The target was a DUF523 domain-containing protein from Candidatus Cloacimonadota, possibly a single domain of it. All structures here were computed, and every verdict on binding rests on a predicted score for the interface, with nothing measured.

Target sequence: MKEIILVSACLLGLRCCYNECNNTDQLILDLRKKCILIPVCPEQLGGMQTPRPPSFFIKGDGSQTLEGIDNLINDRNENVSSHFRKGSEEALKICRLFNIKTAILKDKSPSCGTHQIYLKEKLTKGMGVTATILKFNGIRVMSENDIRRPDERKN

Starting design, a 67-residue minibinder: NPFDIFLMQLKSFPNSELYKEDLRDIIEVLEAYREKGLGGFDNDEEFDRFLKKLKEELEEVEEEMKR

Computed backbone of the complex, before any changes:
Amino acid sequence: MKEIILVSACLLGLRCCYNECNNTDQLILDLRKKCILIPVCPEQLGGMQTPRPPSFFIKGDGSQTLEGIDNLINDRNENVSSHFRKGSEEALKICRLFNIKTAILKDKSPSCGTHQIYLKEKLTKGMGVTATILKFNGIRVMSENDIRRPDERKN
Amino acid sequence: NPFDIFLMQLKSFPNSELYKEDLRDIIEVLEAYREKGLGGFDNDEEFDRFLKKLKEELEEVEEEMKR
Repeated sequence: MKEIILVSACLLGLRCCYNECNNTDQLILDLRKKCILIPVCPEQLGGMQTPRPPSFFIKGDGSQTLEGIDNLINDRNENVSSHFRKGSEEALKICRLFNIKTAILKDKSPSCGTHQIYLKEKLTKGMGVTATILKFNGIRVMSENDIRRPDERKN
Repeated sequence: NPFDIFLMQLKSFPNSELYKEDLRDIIEVLEAYREKGLGGFDNDEEFDRFLKKLKEELEEVEEEMKR
């Protein structure tokens, strides 16, 4: 039976980013030859629209969000933390539904960032809300760059 | 409503031919997990409804391709 992997939907060509663009990644798409890829956009699962104002942390990262701290704001100064929290919980439910052990998530995203997130305007070491909930529930979380050799990594 | 959003994300997967192939594989995996008691929703009714929706989607896609 093929392994099932959760993947940020924009890496698979879905136009679900805040600005309606995608981040299609051909190396990740090629994994379909050996794996079943399950696309998710946790921000959409949490009820956010596409397009939408971009969001960023004003304090800490996704771990604080999951502890109940409302630390995510968009460019319109609206607090969106509950949407990110809900989307992360729904992504975890999907992982349990498919018995998923591995997720490949778009780095730098406030939901999916695996190594970096934006704290205000500054790219900072930290994890997104969904990346955090999956990792702490025993799922191996990787970025699009973690599947690459160092000399092939994207920005 | 989150499962409807998830189905929309699955249907938006590029290259409709590959979506149909993935949908068959997904259904096969879920049926195998159900038989073994692995994975799933918080309750069996939610799992059955989701699986039924996926099978209906596959039938619609296959019927359209025959025309």

The binder's first helix laid Phe6 against target Ile38, Val40, Ile94 and Phe98, while its Gln9 hydrogen bonded to target Gln44 and the backbone of Cys41. The following loop and second helix ran past target Arg32 and Ile36 toward the target's N-terminus. Binder Leu30, Phe41, Phe47 and Phe50 gathered around target Leu97. All substitutions were made in the binder, each trial starting from the best design so far.

## Trial 1

Isoleucine 5 went to valine, leucine 30 to aspartate and glycine 40 to lysine. Ile5 had touched target Gln44 and Leu45, Leu30 had rested on target Leu97 and Phe98, and Gly40 had made a backbone hydrogen bond with target Arg96. The variant was inferior by the score and could not be placed reliably. Burying a charge at position 30 was a plausible cause, though no substitution was isolated.

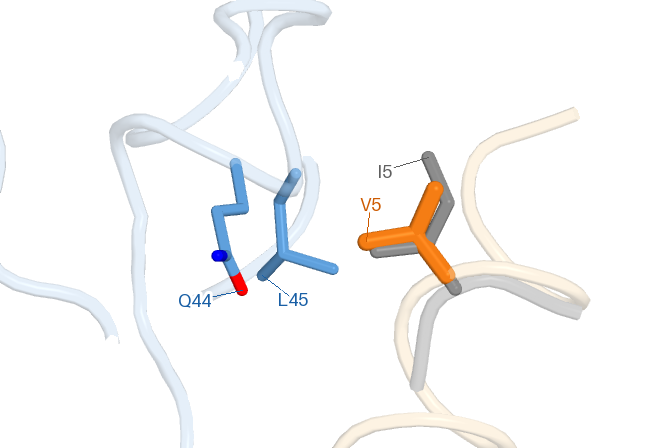
Isoleucine 5 to valine beside target Gln44 and Leu45, with the old side chain gray, the new one orange and target residues blue. Throughout, dashed lines are the polar contacts of just the one model drawn; the text counts only contacts that most of the models share.

## Trial 2

Leucine 30, on target Leu97 and Phe98, and glycine 40, bonded to the target Arg96 backbone, both became tryptophan. The score was about level. Trp30 kept the same partners, while Trp40 traded the hydrogen bond for packing on Arg96 and Leu97. This patch seemed to accept more hydrophobic bulk without rewarding it.

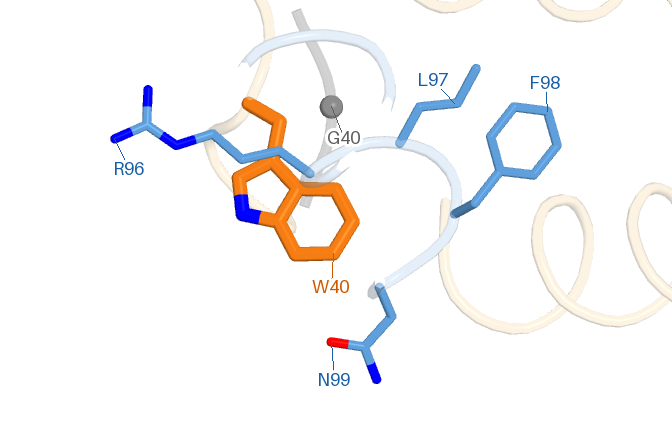
Glycine 40 to tryptophan near target Arg96, Leu97 and Phe98, with the old binder laid onto the new pose.

## Trial 3

Alanine 32, which only grazed target Met1, was changed to isoleucine. The two designs were comparable by the score. Ile32 made fuller contact with Met1, but a chain terminus is often mobile and may offer little to grip.

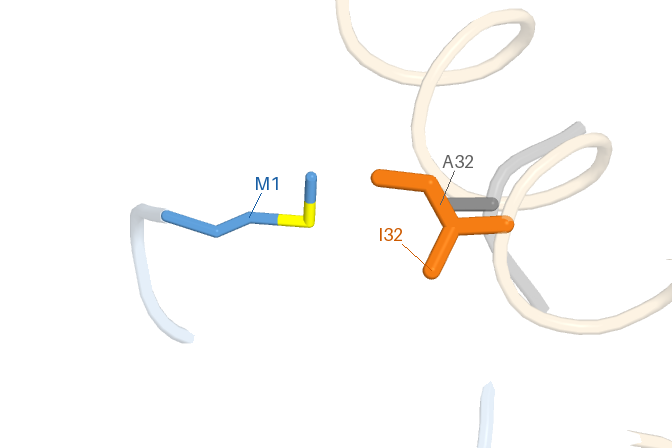
Alanine 32 to isoleucine beside target Met1.

## Trial 4

Phenylalanine 13, a loop residue touching target Leu12, Leu14 and Arg32, became isoleucine. This was superior by the score and became the best design so far. Ile13 sat against target Leu12 and Pro39, where a compact branched side chain may have fitted more snugly than a ring. The gain came even though binder Tyr33 left target Phe98 and the hydrogen bond at binder Gly40 was lost.

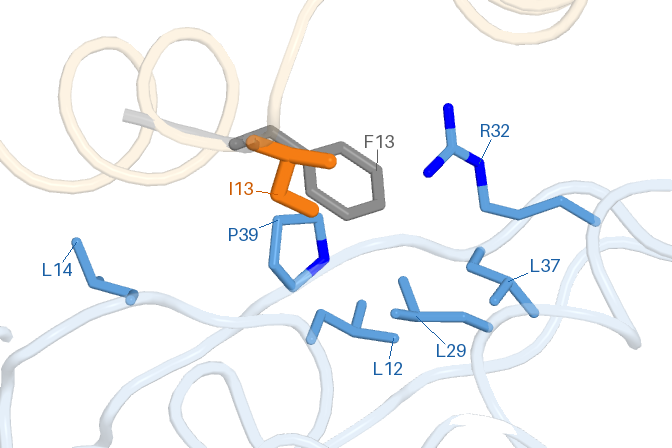
Phenylalanine 13 to isoleucine among target Leu12, Leu14, Arg32 and Pro39.

## Trial 5

Isoleucine 5 was changed to tryptophan and glutamine 9 to valine. Ile5 had lain on target Gln44 and Leu45, and Gln9 had hydrogen bonded to target Cys41 and Gln44 amid several packing contacts. The pair proved inferior by the score, with no dependable binding mode. Valine cannot make those side-chain bonds and tryptophan may have crowded the site, so either could have been responsible.

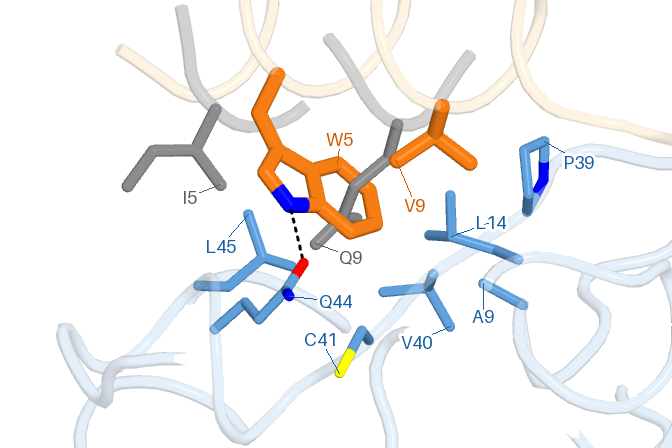
Glutamine 9 to valine and isoleucine 5 to tryptophan near target Cys41, Gln44 and Leu45.

## Trial 6

Proline 2, against target Glu90, and tyrosine 33, against target Leu97, both went to alanine. By the score the result was superior, and both substitutions were carried forward. Ala2 still met Glu90, while Ala33 hardly reached Leu97. The contacts did not explain the gain, though they suggested that the tyrosine ring was dispensable.

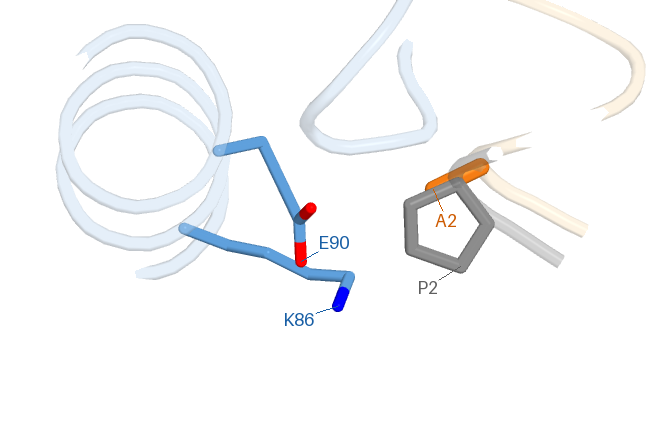
Proline 2 to alanine near target Lys86 and Glu90.

## Trial 7

Isoleucine 5 became arginine and phenylalanine 6 became alanine. The first had touched target Gln44 and Leu45, and the second had spanned target Ile38, Val40, Ile94 and Phe98. This variant was far inferior by the score. The binder shifted, and Arg5 formed a salt bridge with target Glu90 and a hydrogen bond to the Leu45 backbone. Ala6 kept only Ile94 and Phe98, and the new polar contacts probably could not repay the lost hydrophobic burial.

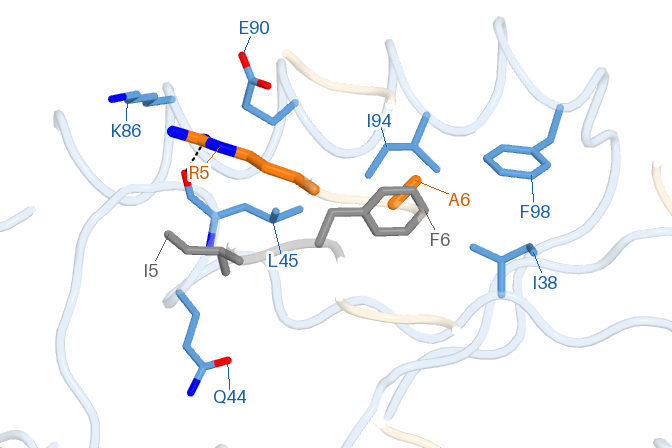
Phenylalanine 6 to alanine and isoleucine 5 to arginine, with target Ile38, Leu45, Glu90, Ile94 and Phe98.

## Trial 8

Alanine 2, next to target Glu90, went to aspartate. Aspartate 22, which paired with target Lys2 and touched Ile36, went to asparagine. The design came out inferior by the score. Asp2 found a salt bridge with target Lys86 but sat close to the like charge of Glu90. Asn22 stayed on Ile36 and lost the salt bridge, so either change could have worsened the charge match.

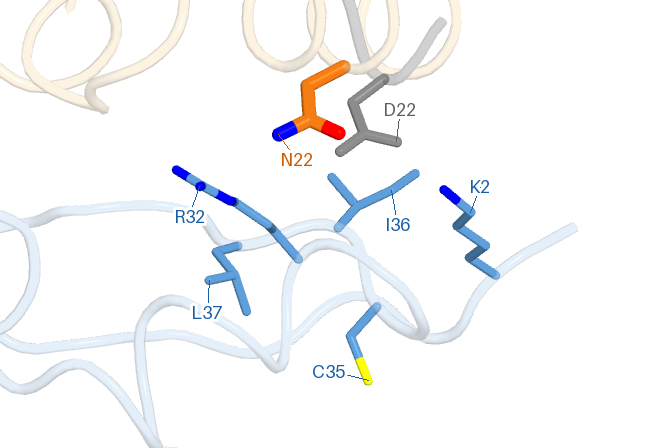
Aspartate 22 to asparagine near target Lys2, Arg32 and Ile36.

## Trial 9

Leucine 10, resting on target Pro39, was replaced by phenylalanine. The score marked this as inferior. Phe10 reached both target Ile38 and Pro39, so the loss was not for want of contact. The rigid ring may have fitted this strand less comfortably.

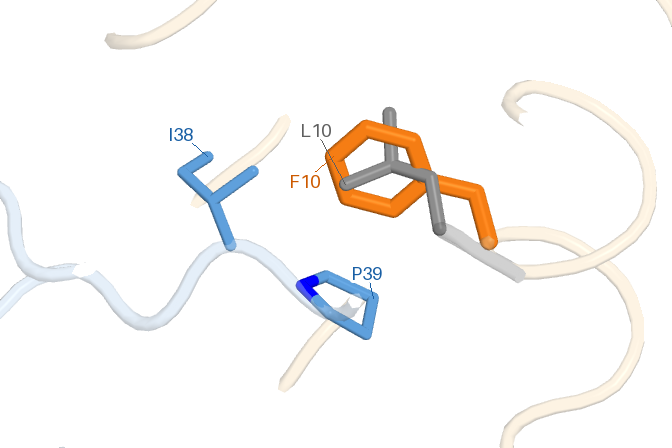
Leucine 10 to phenylalanine beside target Ile38 and Pro39.

## Trial 10

Alanine 2, on target Glu90, became threonine, and phenylalanine 6, in the hollow between target Ile38, Val40, Ile94 and Phe98, became glycine. The outcome was far inferior by the score. Thr2 hydrogen bonded to Glu90, but Gly6 made no lasting contact and may also have loosened its helix. Together with trial 7, this pointed to the Phe6 ring as an anchor, although it was never removed alone.

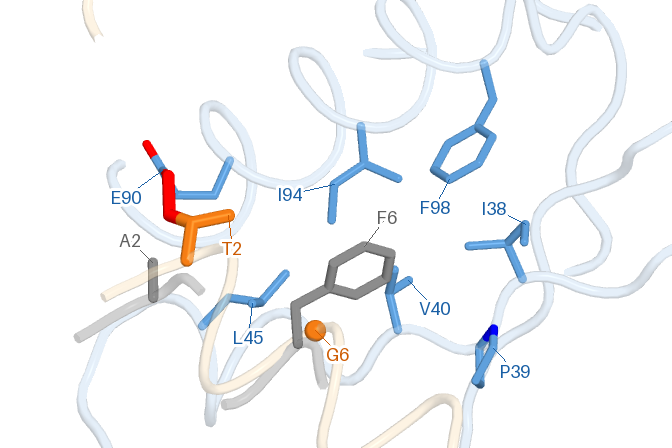
Phenylalanine 6 to glycine and alanine 2 to threonine, with target Ile38, Val40, Glu90, Ile94 and Phe98.

## Trial 11

Glutamine 9 went to glutamate and serine 12 to alanine. Both had touched target Leu14, and Gln9 had also bonded to target Cys41 and Gln44. The variant was inferior by the score. Glu9 kept the bond to the Cys41 backbone but lost Gln44 and Leu45, and Ala12 only brushed Leu14. A charge in this partly enclosed spot may have been costly.

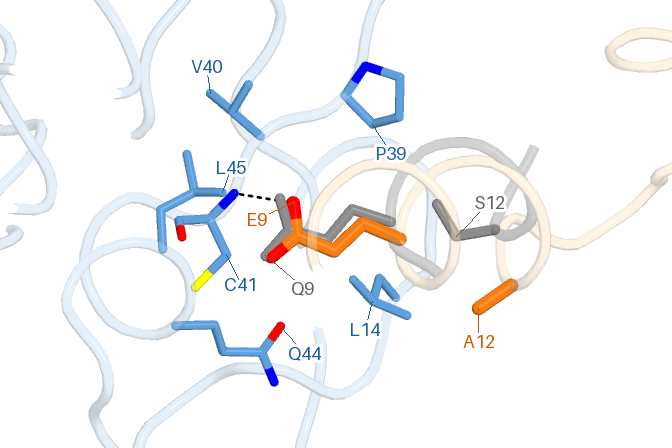
Glutamine 9 to glutamate and serine 12 to alanine near target Leu14, Cys41, Gln44 and Leu45.

## Trial 12

Methionine 8, in light contact with target Gln44, became isoleucine, and aspartate 25, against target Met1 and Ile36, became asparagine. Judged by the score, this was inferior. Ile8 had no consistent partner and Asn25 retained only Met1. The two small losses could not be told apart.

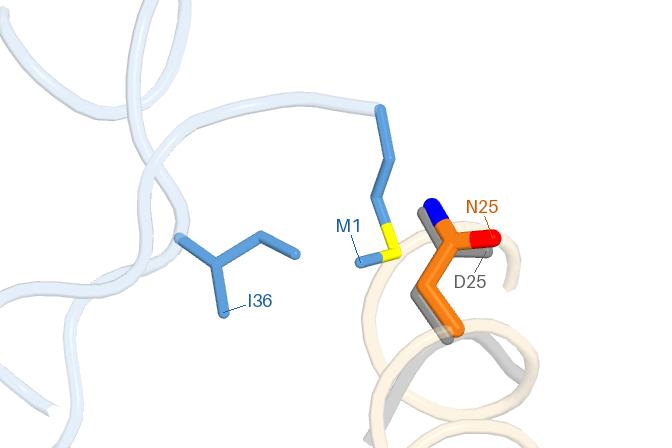
Aspartate 25 to asparagine beside target Met1 and Ile36.

## Trial 13

Isoleucine 5 went to asparagine, leucine 18 to tyrosine and valine 29 to glutamine. Ile5 had touched target Gln44 and Leu45, Leu18 target Arg32, and Val29 target Met1 and Phe98. The combination was superior by the score, and all three were carried forward.

Asn5 made no stable contact. Tyr18 lay along target Arg32 and Lys33, whose long side chains suit an aromatic ring. Gln29 touched target Met1 and Ile4 and hydrogen bonded to the Lys2 backbone. Binder Ala2 gained a backbone hydrogen bond to target Glu90 and, with binder Phe3, settled on target Ile94. Meanwhile binder Phe6 left Ile94, and binder Gln9 lost target Val40 and its bond to Cys41. The binder seemed to have reseated itself, and no single substitution could take the credit.

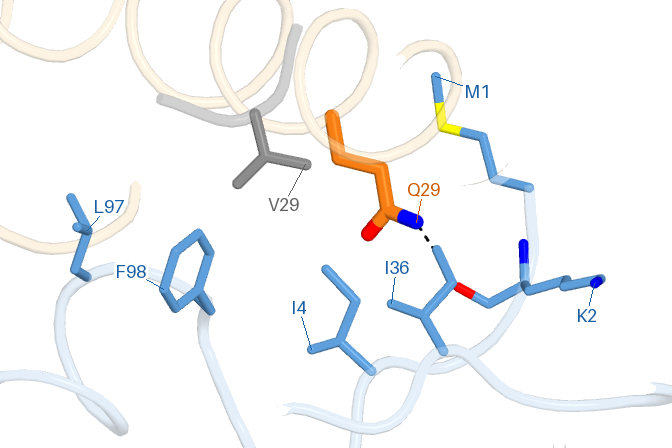
Valine 29 to glutamine near target Met1, Lys2, Ile4 and Phe98.

## Trial 14

Aspartate 25 to asparagine was now tried alone. Asp25 had touched target Met1 and Ile36 and bonded to the Lys2 backbone. The score was essentially unchanged. Asn25 kept only Ile36, and binder Asp22 lost its salt bridge with target Lys2. Neither that bridge nor the charge at position 25 appeared essential in this design.

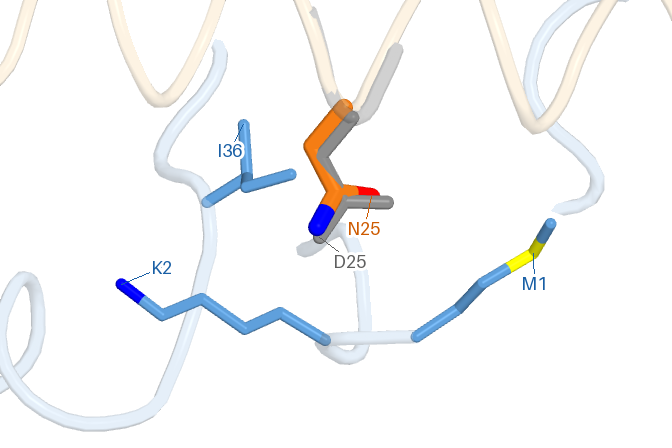
Aspartate 25 to asparagine beside target Met1, Lys2 and Ile36.

## Trial 15

Alanine 2 went back to proline, isoleucine 26 to threonine and phenylalanine 50 to aspartate. Ala2 had engaged target Glu90 and Ile94, Ile26 target Ile36 and Phe98, and Phe50 target Leu97 and Phe98. The result was far inferior by the score, and no trustworthy complex emerged. Proline cannot donate a backbone hydrogen bond, and the other two substitutions put polar groups against a hydrophobic surface. Any of them might have contributed.

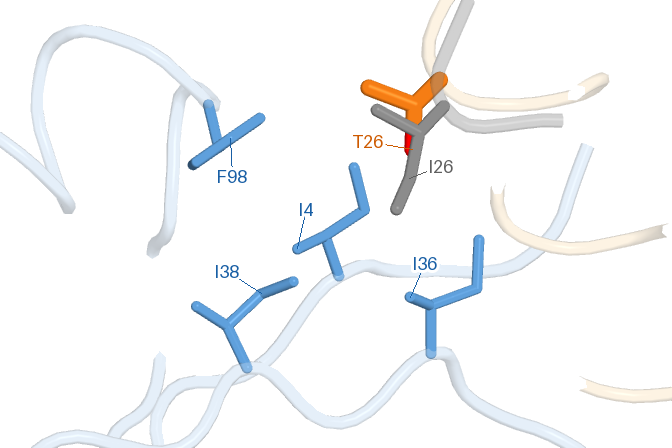
Isoleucine 26 to threonine near target Ile36, Ile38 and Phe98, with the variant laid onto the earlier design's pose.

## Trial 16

Aspartate 25, tucked against target Met1, Lys2 and Ile36, became tyrosine. By the score this was far inferior, and the binder's placement was uncertain. Since asparagine had been tolerated in the same design, the trouble was more likely the ring's size than the lost charge.

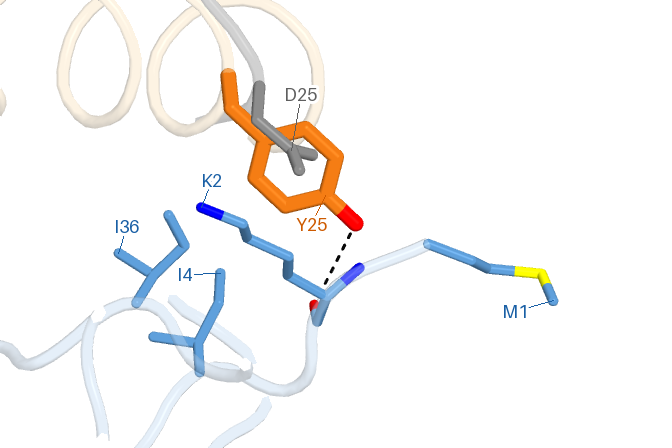
Aspartate 25 to tyrosine among target Met1, Lys2, Ile4 and Ile36.

## Trial 17

Tyrosine 18, lying on target Arg32 and Lys33, was changed to glutamate. The substitution was far inferior by the score. Glu18 touched only Arg32 and formed no salt bridge. Binder Ala2 and Phe3 left target Ile94, and the Ala2 bond to target Glu90 disappeared, while binder Phe6 and Gln9 regained some earlier contacts. This basic patch apparently preferred a broad packing surface to an opposite charge, and Tyr18 may have held the newer seating in place.

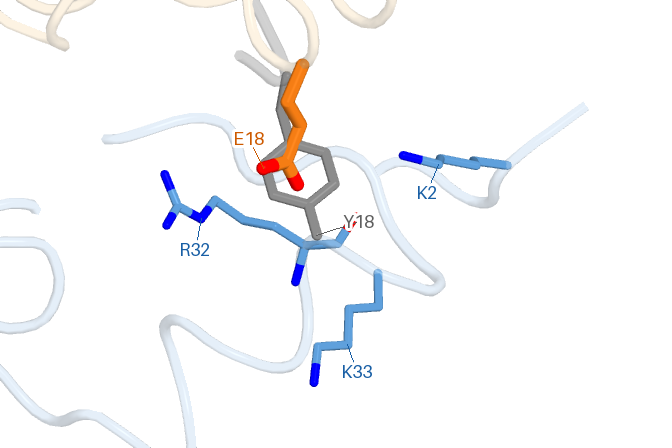
Tyrosine 18 to glutamate near target Arg32 and Lys33.

## Trial 18

Phenylalanine 3 became glutamate, leucine 10 phenylalanine and phenylalanine 47 tyrosine. Phe3 had covered target Ile94 and Leu97, Leu10 had skimmed target Arg32 and Leu37 to Pro39, and Phe47 had touched Leu97. The design was inferior by the score. Glu3 scarcely met Leu97, Tyr47 lost regular contact, and binder Ala2 came away from the target. Phe10 again reached Ile38 and Pro39. Thinner cover of Ile94 and Leu97 was a likely cost, though Phe10 alone had also lost ground in trial 9.

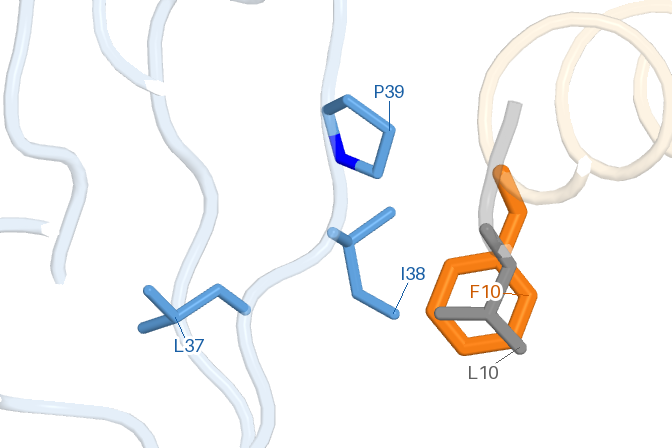
Leucine 10 to phenylalanine beside target Leu37, Ile38 and Pro39.

## Trial 19

Alanine 2 went to isoleucine, tyrosine 18 to glutamate and glutamate 21 to lysine. Ala2 had met target Glu90 and Ile94, Tyr18 had lain on target Arg32 and Lys33, and Glu21 had paired with target Lys2. The variant was far inferior by the score and had no convincing placement. Glu18 had already caused a large drop alone, and a lysine facing Lys2 may have added repulsion. The effect of Ile2 remained unknown.

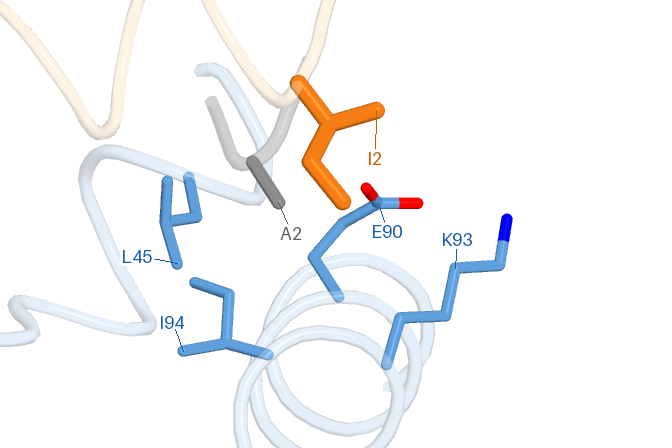
Alanine 2 to isoleucine near target Glu90, Lys93 and Ile94.

## The final design

The best design overall came from trial 13. It was far superior to the start by the score, with a confidently predicted interface. It carried Ala2, Asn5, Ile13, Tyr18, Gln29 and Ala33 in place of the original residues.

Final sequence: NAFDNFLMQLKSIPNSEYYKEDLRDIIEQLEAAREKGLGGFDNDEEFDRFLKKLKEELEEVEEEMKR

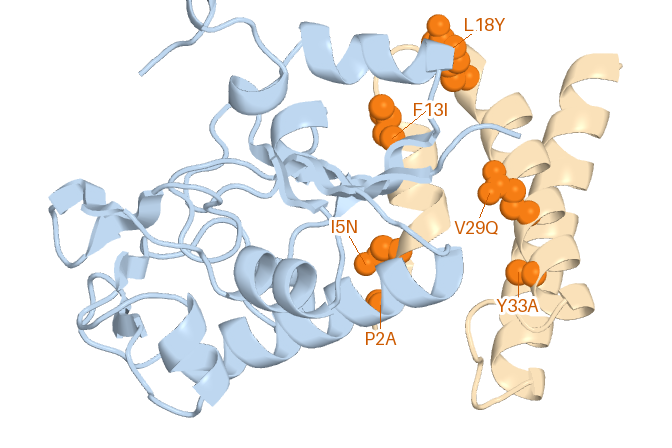
The final complex, with the target pale blue, the binder pale orange and the side chains that differ from the start as orange spheres.

## What the target wants

The predictions favored hydrophobic cover for target Ile36, Ile38, Ile94, Leu97 and Phe98. Binder Phe3, Phe6, Ile26, Leu30, Phe41, Phe47 and Phe50 supplied it. Variants that shrank these residues or made them polar lost ground, though always alongside other substitutions.

The clearest single-position evidence lay around target Arg32. Isoleucine was favored over phenylalanine at binder position 13, where it met target Leu12 and Pro39, and the backbone of binder residues 13 to 15 hydrogen bonded to Arg32. At position 18, tyrosine across target Arg32 and Lys33 was strongly favored over glutamate.

The best model bordered these contacts with polar ones. Binder Glu21 and Asp22 paired with target Lys2, and Asp22 also with Arg32. Binder Asp25 and Gln29 bonded to the Lys2 backbone, and a small Ala2 offered its backbone to target Glu90. Position 25 accepted aspartate or asparagine.

The predictions argued against aromatic rings at binder positions 10 and 25 and, less directly, against charges on the hydrophobic patch. Extra bulk at positions 30, 32 and 40 brought no predicted gain, and new contacts alone were a poor guide to a better design.